# Mutational Analysis of a Three-Helix Minibinder against a Pseudomonadota Acyltransferase

The target is an acyltransferase from Pseudomonadota, and the sequence shown may be only one domain of it. Every structure and every outcome in this section is computed by a structure prediction model, and none has been tested at the bench, so whether any of these designs binds is unknown.

Target sequence: MSDPGGPVLGQTDALLDIDGSALLGEISLALARQCRRHLDIVSRHLDPAVYDNDDFAEAVKRIALGNRHARIRLFIVDPRPLVSRGHRLLDLAERLSSFVQVRVAAPLQKEFNEAILLADRKGYAHRRFADRFEGTANFNDPRLAAALADRIDELWERGLPDPNFRRLHL

Starting binder sequence: DDDDDEGLTPAQKRRRALRRFLRDLAIVLSIYAENLAERARRAGEEDEEELEEEEEEDEENFRFNTTYLYSEYLHELRKNQ

Predicted complex (target, then binder):
């Protein structure tokens, strides 16, 4: 049974403080499960402790397979650790390439050190320091979500498509 | 070059491709069924025109995604021959 008292994407405007990878994972999963069309993830290495698990990958896959117009963007600042390790979201990008796109930081972007998950341009989880599991989230903050969307779009437009992830089948 | 397929026979590769396709197809079917049940629960409580538009959208998504998955499955089979 769903928790009717939990935050609802696009409805619940409440700032949530995140402290720890477990809470970040719970919030990120809830955002992804309620996301219907657009999911953006900006991360240095795709935060394996948060995103590299079956529940999260299933939530993302259901976005893609539930809507023919779905768009999922994975922006990775430094993909090098992922080449040898692999990551379930990169596996999805390979198999569902019409829905899941990957770009990597261009040289001028390599110092970007924040992490952002943005769901349907309405809700987010945002960390100011990518190597810490501290941050904030809100399931409905259209103003901040729009600002985050603009920052993500700018990163994305200047980012580099990386065909190695598609061929390496990470 | 089959780095991610190292050690797999052609038959094993075909079985893996089929298993992946069937798993993803089951997800598409479950989403369609969930949406159908949701609309049935809302019947009579919502604008009928809106519910019909949702049904048409779900049918288009179902058609597109099943065709897409089958196409990807056939591509995987040709790649692994």
């Amino acid at each position: 049974m769903s928790d009717p008292g939990g935050p609802v994407l696009g409805q619940t405007d409440a700032l949530l403080d995140i402290d720890g990878s477990a809470l970040l994972g719970e919030i990120s999963l809830a955002l992804a499960r309620q996301c219907r069309r657009h999911l953006d993830i900006v991360s240095r290495h795709l935060d394996p402790a948060v995103y590299d698990n079956d529940d999260f990958a299933e939530a993302v896959k259901r976005i893609a397979l539930g809507n023919r117009h779905a768009r999922i963007r994975l922006f990775i600042v430094d993909p090098r650790p992922l080449v040898s390790r692999g990551h379930r979201l990169l596996d999805l990008a390979e198999r569902l390439s019409s829905f899941v796109q990957v770009r990597v930081a261009a040289p001028l972007q390599k110092e970007f050190n924040e992490a952002i998950l943005l769901a349907d341009r309405k809700g987010y989880a945002h960390r100011r320091f990518a190597d810490r599991f501290e941050g904030t989230a809100n399931f409905n903050d259209p103003r901040l979500a729009a600002a985050l969307a603009d920052r993500i779009d700018e990163l994305w437009e200047r980012g580099l498509p990386d065909p190695n992830f598609r061929r390496l089948h990470l | 070059d089959d780095d991610d397929d190292e050690g797999l026979t052609p038959a094993q590769k075909r079985r893996r491709a089929l298993r992946r396709f069937l798993r993803d197809l089951a997800i598409v079917l479950s989403i369609y069924a969930e949406n159908l049940a949701e609309r049935a629960r809302r019947a009579g409580e919502e604008d009928e025109e809106e519910l019909e538009e949702e049904e048409e959208e779900d049918e288009e998504n179902f058609r597109f995604n099943t065709t897409y998955l089958y196409s990807e499955y056939l591509h995987e089979l040709r790649k692994n021959q």

The binder, an 81-residue minibinder, meets the target with its helices 2 and 3. They lie against a target helix carrying E58, K61, R62, L65 and G66, the adjoining loop residues N67 and R68, and a second stretch from R95 to F99. This surface is rich in positive charge, with greasy patches at L65, L96 and F99. On helix 2 of the binder, D24 and E34 form salt bridges with the target's K61 and R62, while I27, V28 and I31 pack around L65. On helix 3, E57 pairs with R68, N61 hydrogen-bonds to R68, F64 packs on R68 and F99, and Y68 reaches L96 to F99. R20, on helix 2, sits against R95 despite their like charges.

## 1. E to N at position 72

Position 72 lies late in helix 3 of the binder, near the target's R95. The original E72 makes only slight contact with that residue. Introducing N is predicted to increase the binder's affinity for the target, and the mutant becomes the best design so far. The side chain of N72 now hydrogen-bonds to the backbone of R95. A probable reason is that this defined polar contact is worth more than the glutamate's loose one.

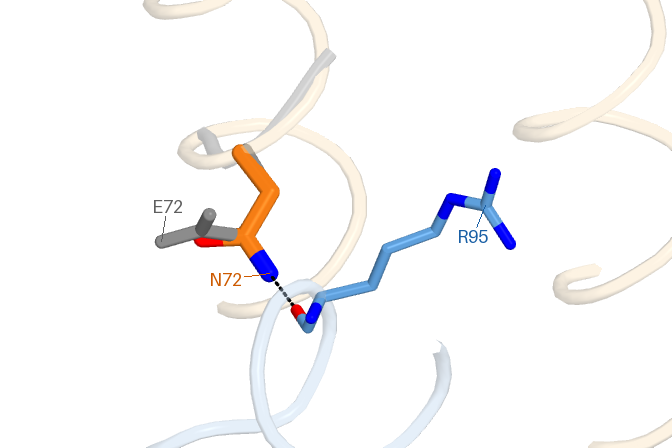
Close-up of E72N beside the target's R95, with the old side chain in gray, the new one in orange and the target's residues in blue. Throughout, dashed lines are the polar contacts of just the one model drawn; the text counts only contacts that most of the models share.

## 2. R to W at position 20

R20, on helix 2, packs on the target's R95, which places two positive charges close together. Under this mutation, predicted affinity for the target holds steady, and the best design so far is retained. W20 still packs on R95. The mutation removes the like-charge contact and offers an aromatic face to the arginine, yet neither change registers as a gain here.

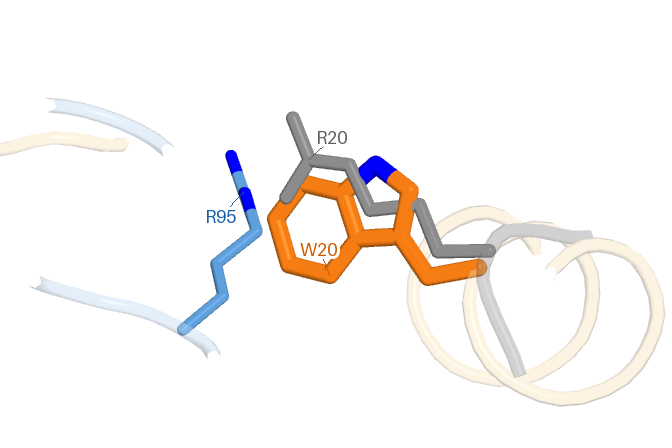
Close-up of R20W beside the target's R95.

## 3. N to L at position 61 and L to R at position 69

Both positions are on helix 3. N61 hydrogen-bonds to the side chain of R68 and to the backbone of G66 and R68, and packs on N67. L69 packs on the target's L65. The double mutant is predicted to bind the target far more loosely, and it is set aside. The model finds no pose it trusts, so no new contacts can be read. Leucine cannot hydrogen-bond through its side chain, and arginine brings charge to a greasy contact; either may contribute, but the two are not separated.

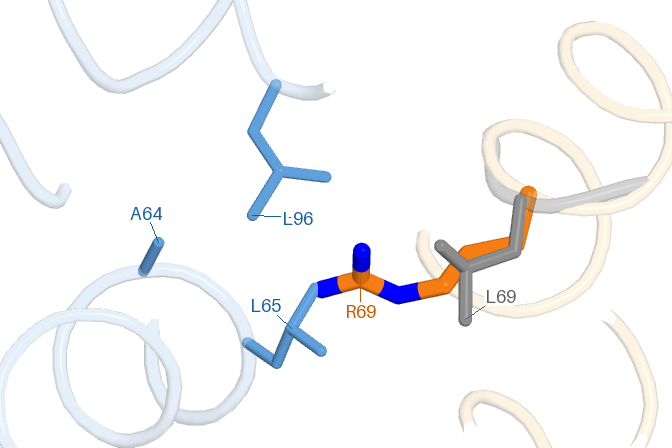
Close-up of L69R, laid onto the earlier design's pose, near the target's A64, L65 and L96.

## 4. D to Q at position 3 and L to M at position 69

D3, on helix 1, now forms salt bridges with the target's R95 and R166, though it also lies near the like-charged D91. L69 packs on L65. The pair of mutations is likely detrimental to binding the target, relative to the best design so far, and is not kept. Q3 has no lasting contact with the target, whereas M69 still packs on L65. Glutamine carries no charge and cannot replace the salt bridges, which may matter, but the pair does not show which mutation is responsible.

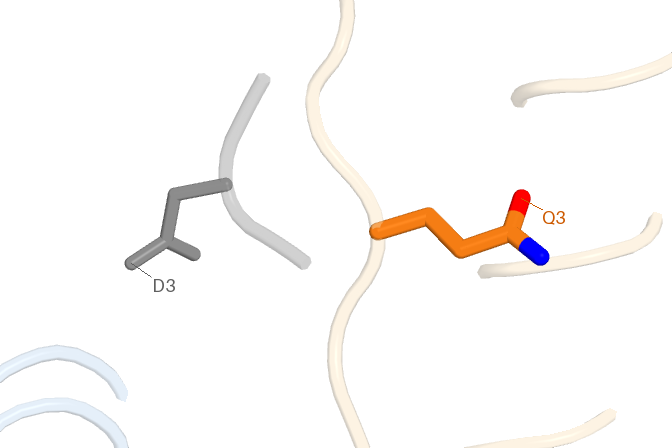
Close-up of D3Q, with the old binder laid onto the new pose and no target residue close enough to be drawn.

## 5. D to E at position 3, R to W at position 20, I to M at position 27 and L to M at position 74

In the best design so far, D3 again bridges R95 and R166, R20 packs on R95, and I27, on helix 2, packs on K61 and L65. L74, on helix 3, has no steady contact. Carrying all four mutations, the binder is predicted to bind better than the best design so far, and it takes that place. E3 loses its contacts, W20 keeps R95, and M74 remains idle. M27 touches E58, K61, R62 and L65, perhaps because methionine is longer and more flexible than isoleucine. Elsewhere, E60 gains a salt bridge with R68 and S30 loses its hydrogen bond to R62. The R to W mutation was neutral alone, but the other three are not isolated.

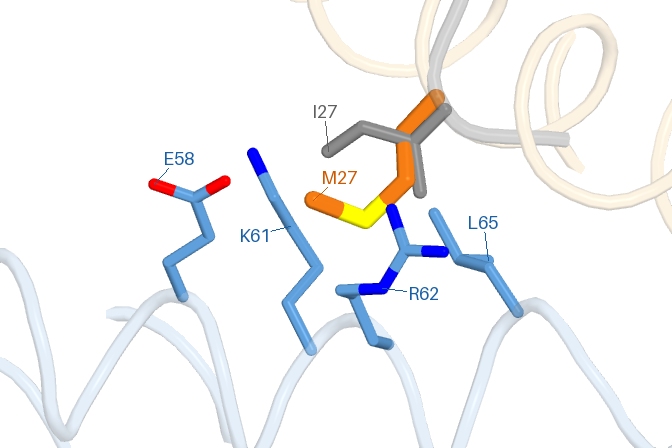
Close-up of I27M among the target's E58, K61, R62 and L65.

## 6. D to E at position 1, D to N at position 2, I to M at position 31 and N to H at position 72

D1 and D2 lie in the binder's leading loop; D1 touches nothing steadily, and D2 is near the like-charged D91. I31, on helix 2, packs on R62, L65 and G66, and N72 holds the backbone of R95. Introducing these mutations is predicted to decrease affinity for the target greatly, so the mutant is dropped. M31 keeps all three of isoleucine's contacts, and neither loop residue finds a steady one. H72 only grazes E94 and R95, and the salt bridge from E57 to R68 disappears. The lost hydrogen bond at position 72 may be part of the cost.

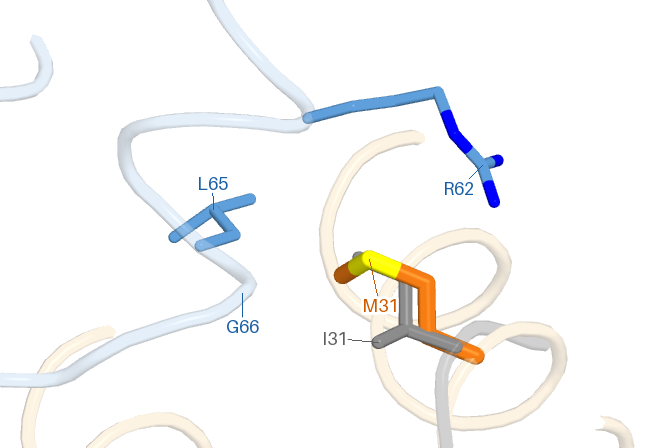
Close-up of I31M against the target's R62, L65 and G66.

## 7. D to V at position 1, I to K at position 31, N to L at position 61 and K to T at position 79

I31 packs on R62, L65 and G66, and N61 hydrogen-bonds to R68 and to the backbone of G66 and R68. D1 and K79, near the two ends of the chain, have no steady contact. Under these mutations, predicted affinity for the target goes down sharply, and the best design so far stands. The model no longer settles on a binding pose. One plausible contribution is K31, which would set a positive charge near the target's R62.

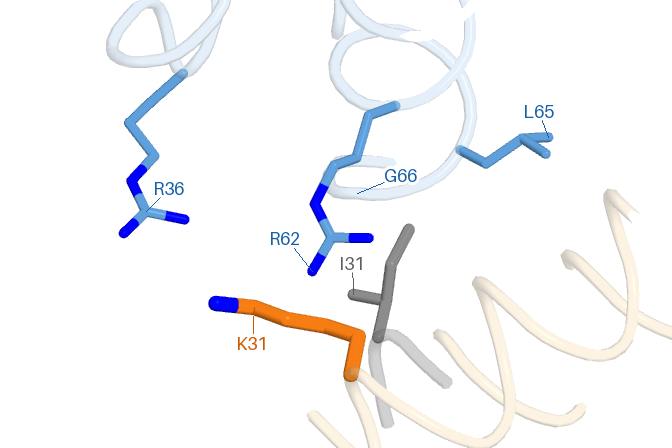
Close-up of I31K near the target's R36, R62, L65 and G66.

## 8. D to N at position 2, E to D at position 57, Y to P at position 68 and L to I at position 69

Three of these positions are on helix 3. E57 forms a salt bridge with R68, Y68 packs on L96, S98 and F99 while hydrogen-bonding to the backbone of S97 and S98, and L69 lightly touches L65 and L96. D2, in the loop, is near D91. The mutant is predicted to bind the target far more loosely, and it goes no further. With no reliable pose, the new contacts are unknown. Proline is a poor fit within a helix, so P68 probably disturbs helix 3 as well as removing the tyrosine.

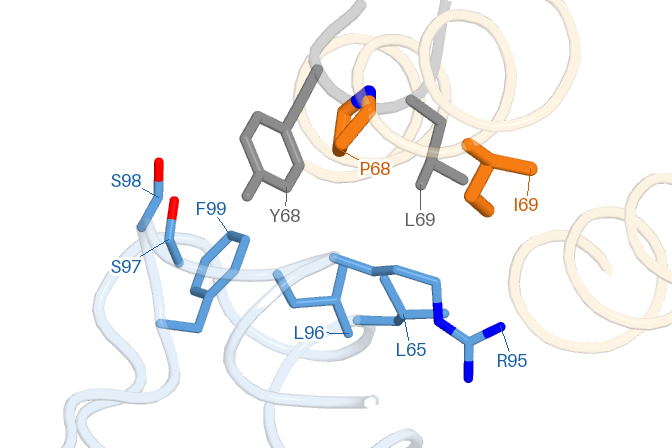
Close-up of Y68P and L69I near the target's L65, R95, L96, S97, S98 and F99.

## 9. E to T at position 57, F to H at position 64, Y to W at position 68 and L to G at position 69

All four positions are on helix 3. E57 pairs with R68, F64 packs on R68 and F99, Y68 covers L96 to F99, and L69 touches L65 and L96 lightly. The combination is likely strongly detrimental to binding the target, relative to the best design so far, which remains in place. Again the predicted pose cannot be trusted. Threonine has no charge to offer R68, one likely loss among several that cannot be told apart.

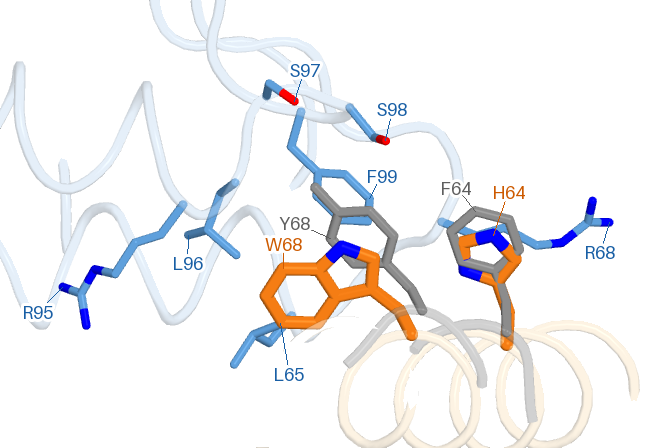
Close-up of Y68W and F64H near the target's L65, R68, R95, L96, S97, S98 and F99.

## 10. Y to E at position 68

Here position 68 changes alone. Y68 packs on L96, S98 and F99, and its side chain hydrogen-bonds to the backbone of S97 and S98. Carrying E68, the binder is predicted to bind far worse than the best design so far, and the tyrosine stays. E68 hydrogen-bonds to S98 and packs on F99, but the L96 contact and the backbone hydrogen bonds are gone. Elsewhere, D24 no longer packs on L65, and E76 comes near the like-charged E94. A charged, non-aromatic side chain probably cannot replace tyrosine's mix of packing and hydrogen bonding.

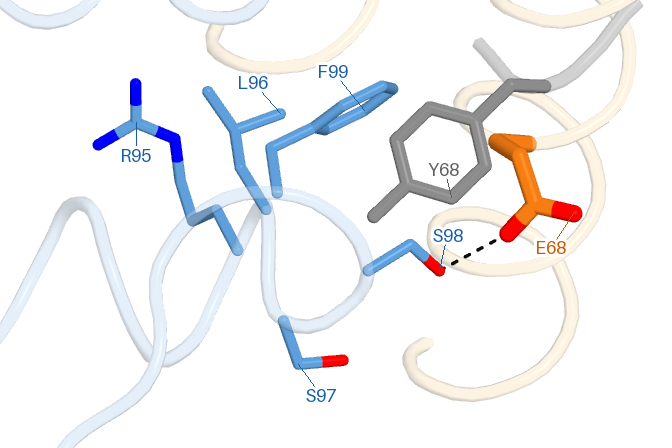
Close-up of Y68E near the target's R95, L96, S97, S98 and F99.

## 11. N to D at position 61

N61, on helix 3, hydrogen-bonds to R68 and to the backbone of G66 and R68, and packs on N67 and R68. Introducing D is predicted to leave the binder's affinity for the target unchanged, and the asparagine is kept. D61 gives up the backbone of G66 but holds that of R68, packs on N67 and forms a salt bridge with R68. The new charge pairing may offset the lost hydrogen bond.

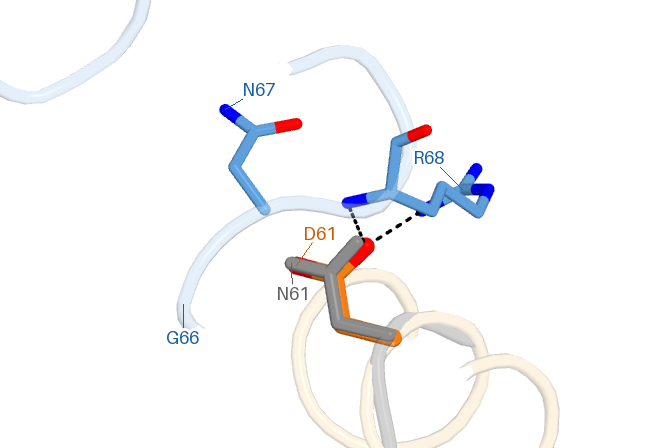
Close-up of N61D beside the target's G66, N67 and R68.

## 12. D to E at position 5, I to V at position 31, E to F at position 34 and F to Y at position 64

On helix 2, I31 packs on R62, L65 and G66, and E34 forms a salt bridge with R62. On helix 3, F64 packs on R68 and F99. D5, on helix 1, has no steady contact. The mutant is predicted to bind the target much more loosely, and it is rejected. No dependable pose emerges. Phenylalanine at position 34 cannot pair with R62's charge, a likely cost, though the other mutations may share in it.

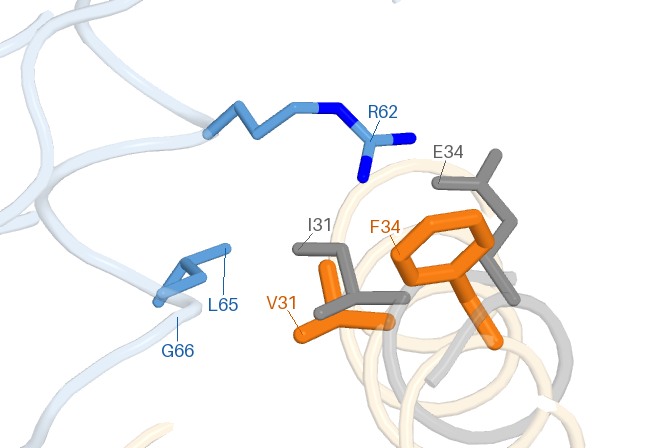
Close-up of I31V and E34F near the target's R62, L65 and G66.

## 13. E to L at position 60 and N to A at position 65

Both residues are on helix 3. E60 packs on R68 and forms a salt bridge with it; N65 hydrogen-bonds to the backbone of L65 and packs on L65 and F99. Under the two mutations, predicted affinity for the target goes up, and the mutant becomes the best design so far. L60 still packs on R68, while A65 has only a light touch on L65. Elsewhere, S30 regains its hydrogen bond to R62, N61 packs on G66, and Y68 adds a hydrogen bond to S98. These gains may outweigh the direct losses, but the contacts do not settle the matter or divide the credit.

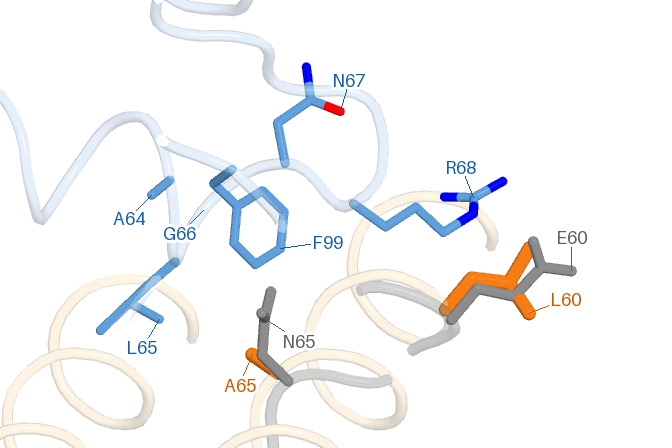
Close-up of N65A and E60L near the target's A64, L65, G66, N67, R68 and F99.

## 14. L to M at position 60, F to W at position 64, A to N at position 65 and L to A at position 69

All four lie on helix 3. L60 packs on R68, F64 on R68 and F99, and L69 on L65, while A65 is barely in contact with L65. The combination is likely highly detrimental to binding the target, relative to the best design so far, and is discarded. The binder shifts on the target. M60 and W64 keep R68, but W64 loses F99; N65 recovers the backbone of L65, and A69 touches nothing steadily. M27 gains L65, while S30 loses R62 and Y68 loses its added bond to S98. Alanine is probably too small to fill leucine's place at position 69.

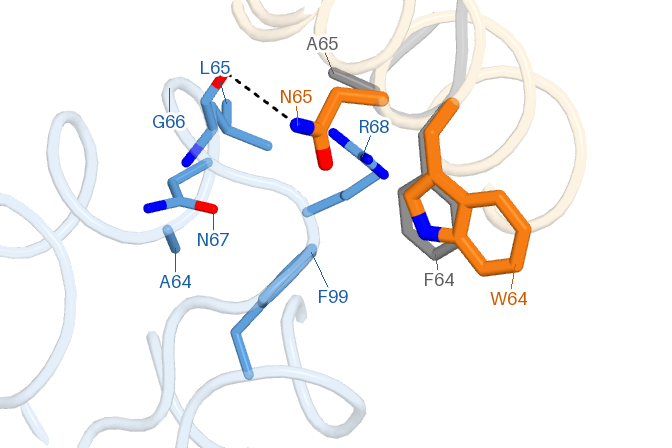
Close-up of A65N and F64W near the target's A64, L65, G66, N67, R68 and F99.

## 15. K to R at position 13, W to T at position 20, I to Y at position 31 and Y to F at position 68

On helix 2, K13 is free of the target, W20 packs on R95, and I31 packs on R62, L65 and G66. On helix 3, Y68 packs on L96, S98 and F99 and hydrogen-bonds around S97 and S98. Carrying these mutations, the binder is predicted to bind far worse than the best design so far, which is unchanged. The model offers no firm pose. Phenylalanine keeps the aromatic ring but lacks the hydroxyl needed for tyrosine's side-chain hydrogen bonds, a possible part of the loss.

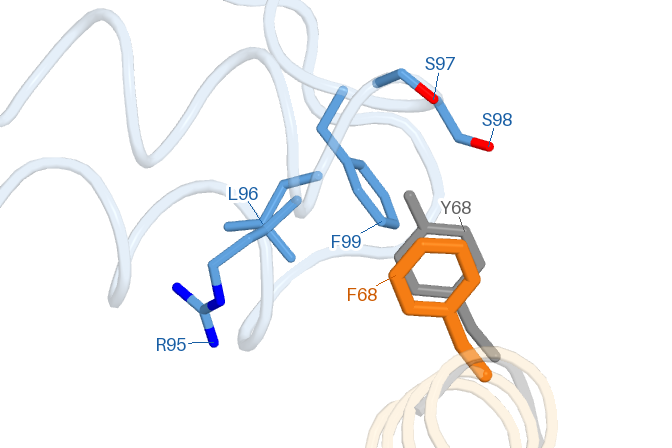
Close-up of Y68F near the target's R95, L96, S97, S98 and F99.

## 16. A to E at position 11, W to I at position 20, I to Y at position 31 and N to E at position 61

A11, on helix 2, has no steady contact. W20 packs on R95, I31 on R62, L65 and G66, and N61 on G66 and N67, with hydrogen bonds to R68 and to the backbone of G66 and R68. Introducing the four mutations is predicted to decrease affinity for the target greatly, and none is retained. The pose is again too uncertain to read. Negative charge at position 61 was tolerated as aspartate, so charge alone is an unlikely explanation; glutamate's extra length may matter, as may the other mutations.

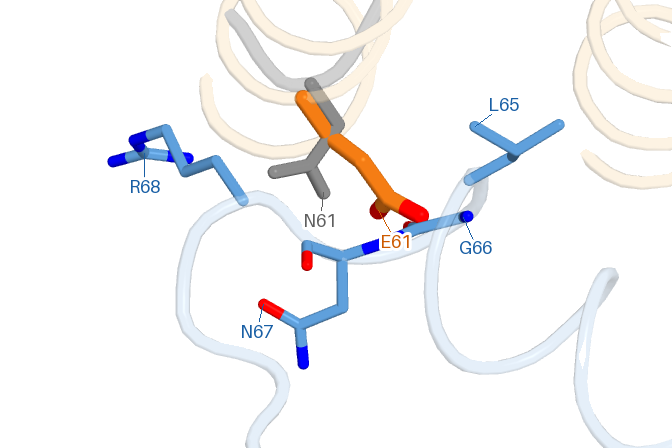
Close-up of N61E, laid onto the earlier design's pose, near the target's L65, G66, N67 and R68.

## 17. I to Y at position 31 and L to E at position 60

I31, on helix 2, packs on R62, L65 and G66; L60, on helix 3, packs on R68. The double mutant is predicted to bind the target far more loosely, so both original residues stay. The binder shifts: Y31 keeps only R62, E60 still packs on R68, and both M27 and S30 lose their contacts with R62. Tyrosine is larger and more polar than isoleucine, and may fit poorly beside L65 and G66.

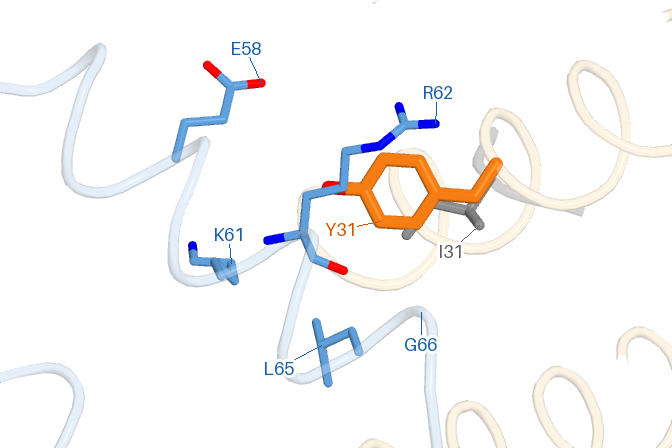
Close-up of I31Y near the target's E58, K61, R62, L65 and G66.

## 18. F to V at position 64

F64, on helix 3, packs on R68 and F99. The single mutation to V is likely neutral for binding the target, relative to the best design so far, and is not adopted. V64 still packs on R68 but no longer on F99. The smaller hydrophobic side chain apparently preserves enough of the contact.

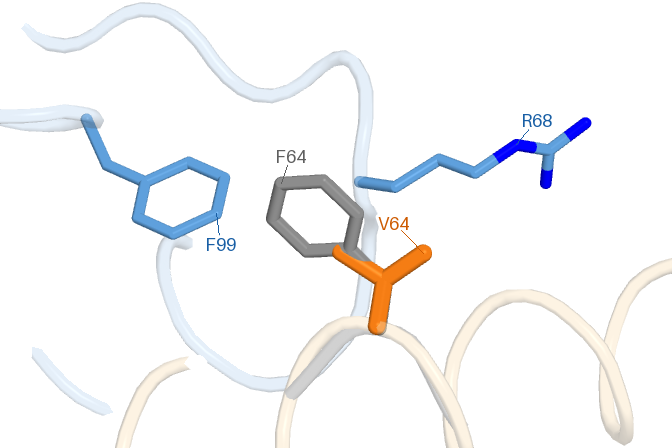
Close-up of F64V beside the target's R68 and F99.

## The final design

The best design overall is the one reached with L60 and A65. It also carries E3, W20, M27, N72 and M74, and is predicted to bind far better than the starting design.

Final binder sequence: DDEDDEGLTPAQKRRRALRWFLRDLAMVLSIYAENLAERARRAGEEDEEELEEEEEEDELNFRFATTYLYSNYMHELRKNQ

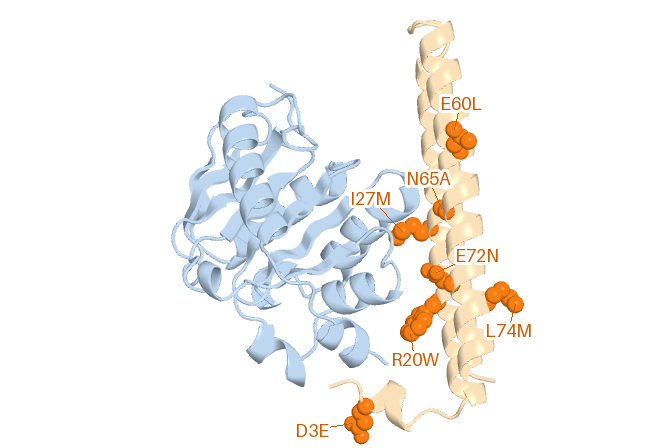
The whole final complex, with the target in pale blue, the binder in pale orange and the side chains that differ from the start as orange spheres.

## What this target wants from a binder

The predictions favor acidic side chains facing the target's basic surface: D24 toward K61 and R95, E34 toward R62, and E57 toward R68. Replacements at 34 and 57 appear only in poor combinations, so their separate costs are unknown.

Position 68 gives the clearest lesson. Tyrosine packs on L96, S98 and F99 while hydrogen-bonding around S97 and S98; glutamate alone costs much predicted affinity, and the combinations with proline, tryptophan or phenylalanine also fare badly. At position 61, a short polar side chain suits R68: asparagine and aspartate are predicted equal, while leucine and glutamate occur only in failing combinations. At position 72, asparagine is favored for its hydrogen bond to the backbone of R95.

Around L65, the predictions favor hydrophobic side chains, with isoleucine at 31 and leucine at 69. Every combination that alters either does worse, though neither position was tested alone. Methionine at 27 belongs to an improved combination, as do leucine at 60 and alanine at 65. Position 64 accepts phenylalanine or valine, and position 20 accepts arginine or tryptophan.

What to avoid, on these predictions, is replacing Y68 with a charged residue. More tentatively, the same holds for proline within helix 3, positive charge near R62, and loss of the acids that face the target's arginines.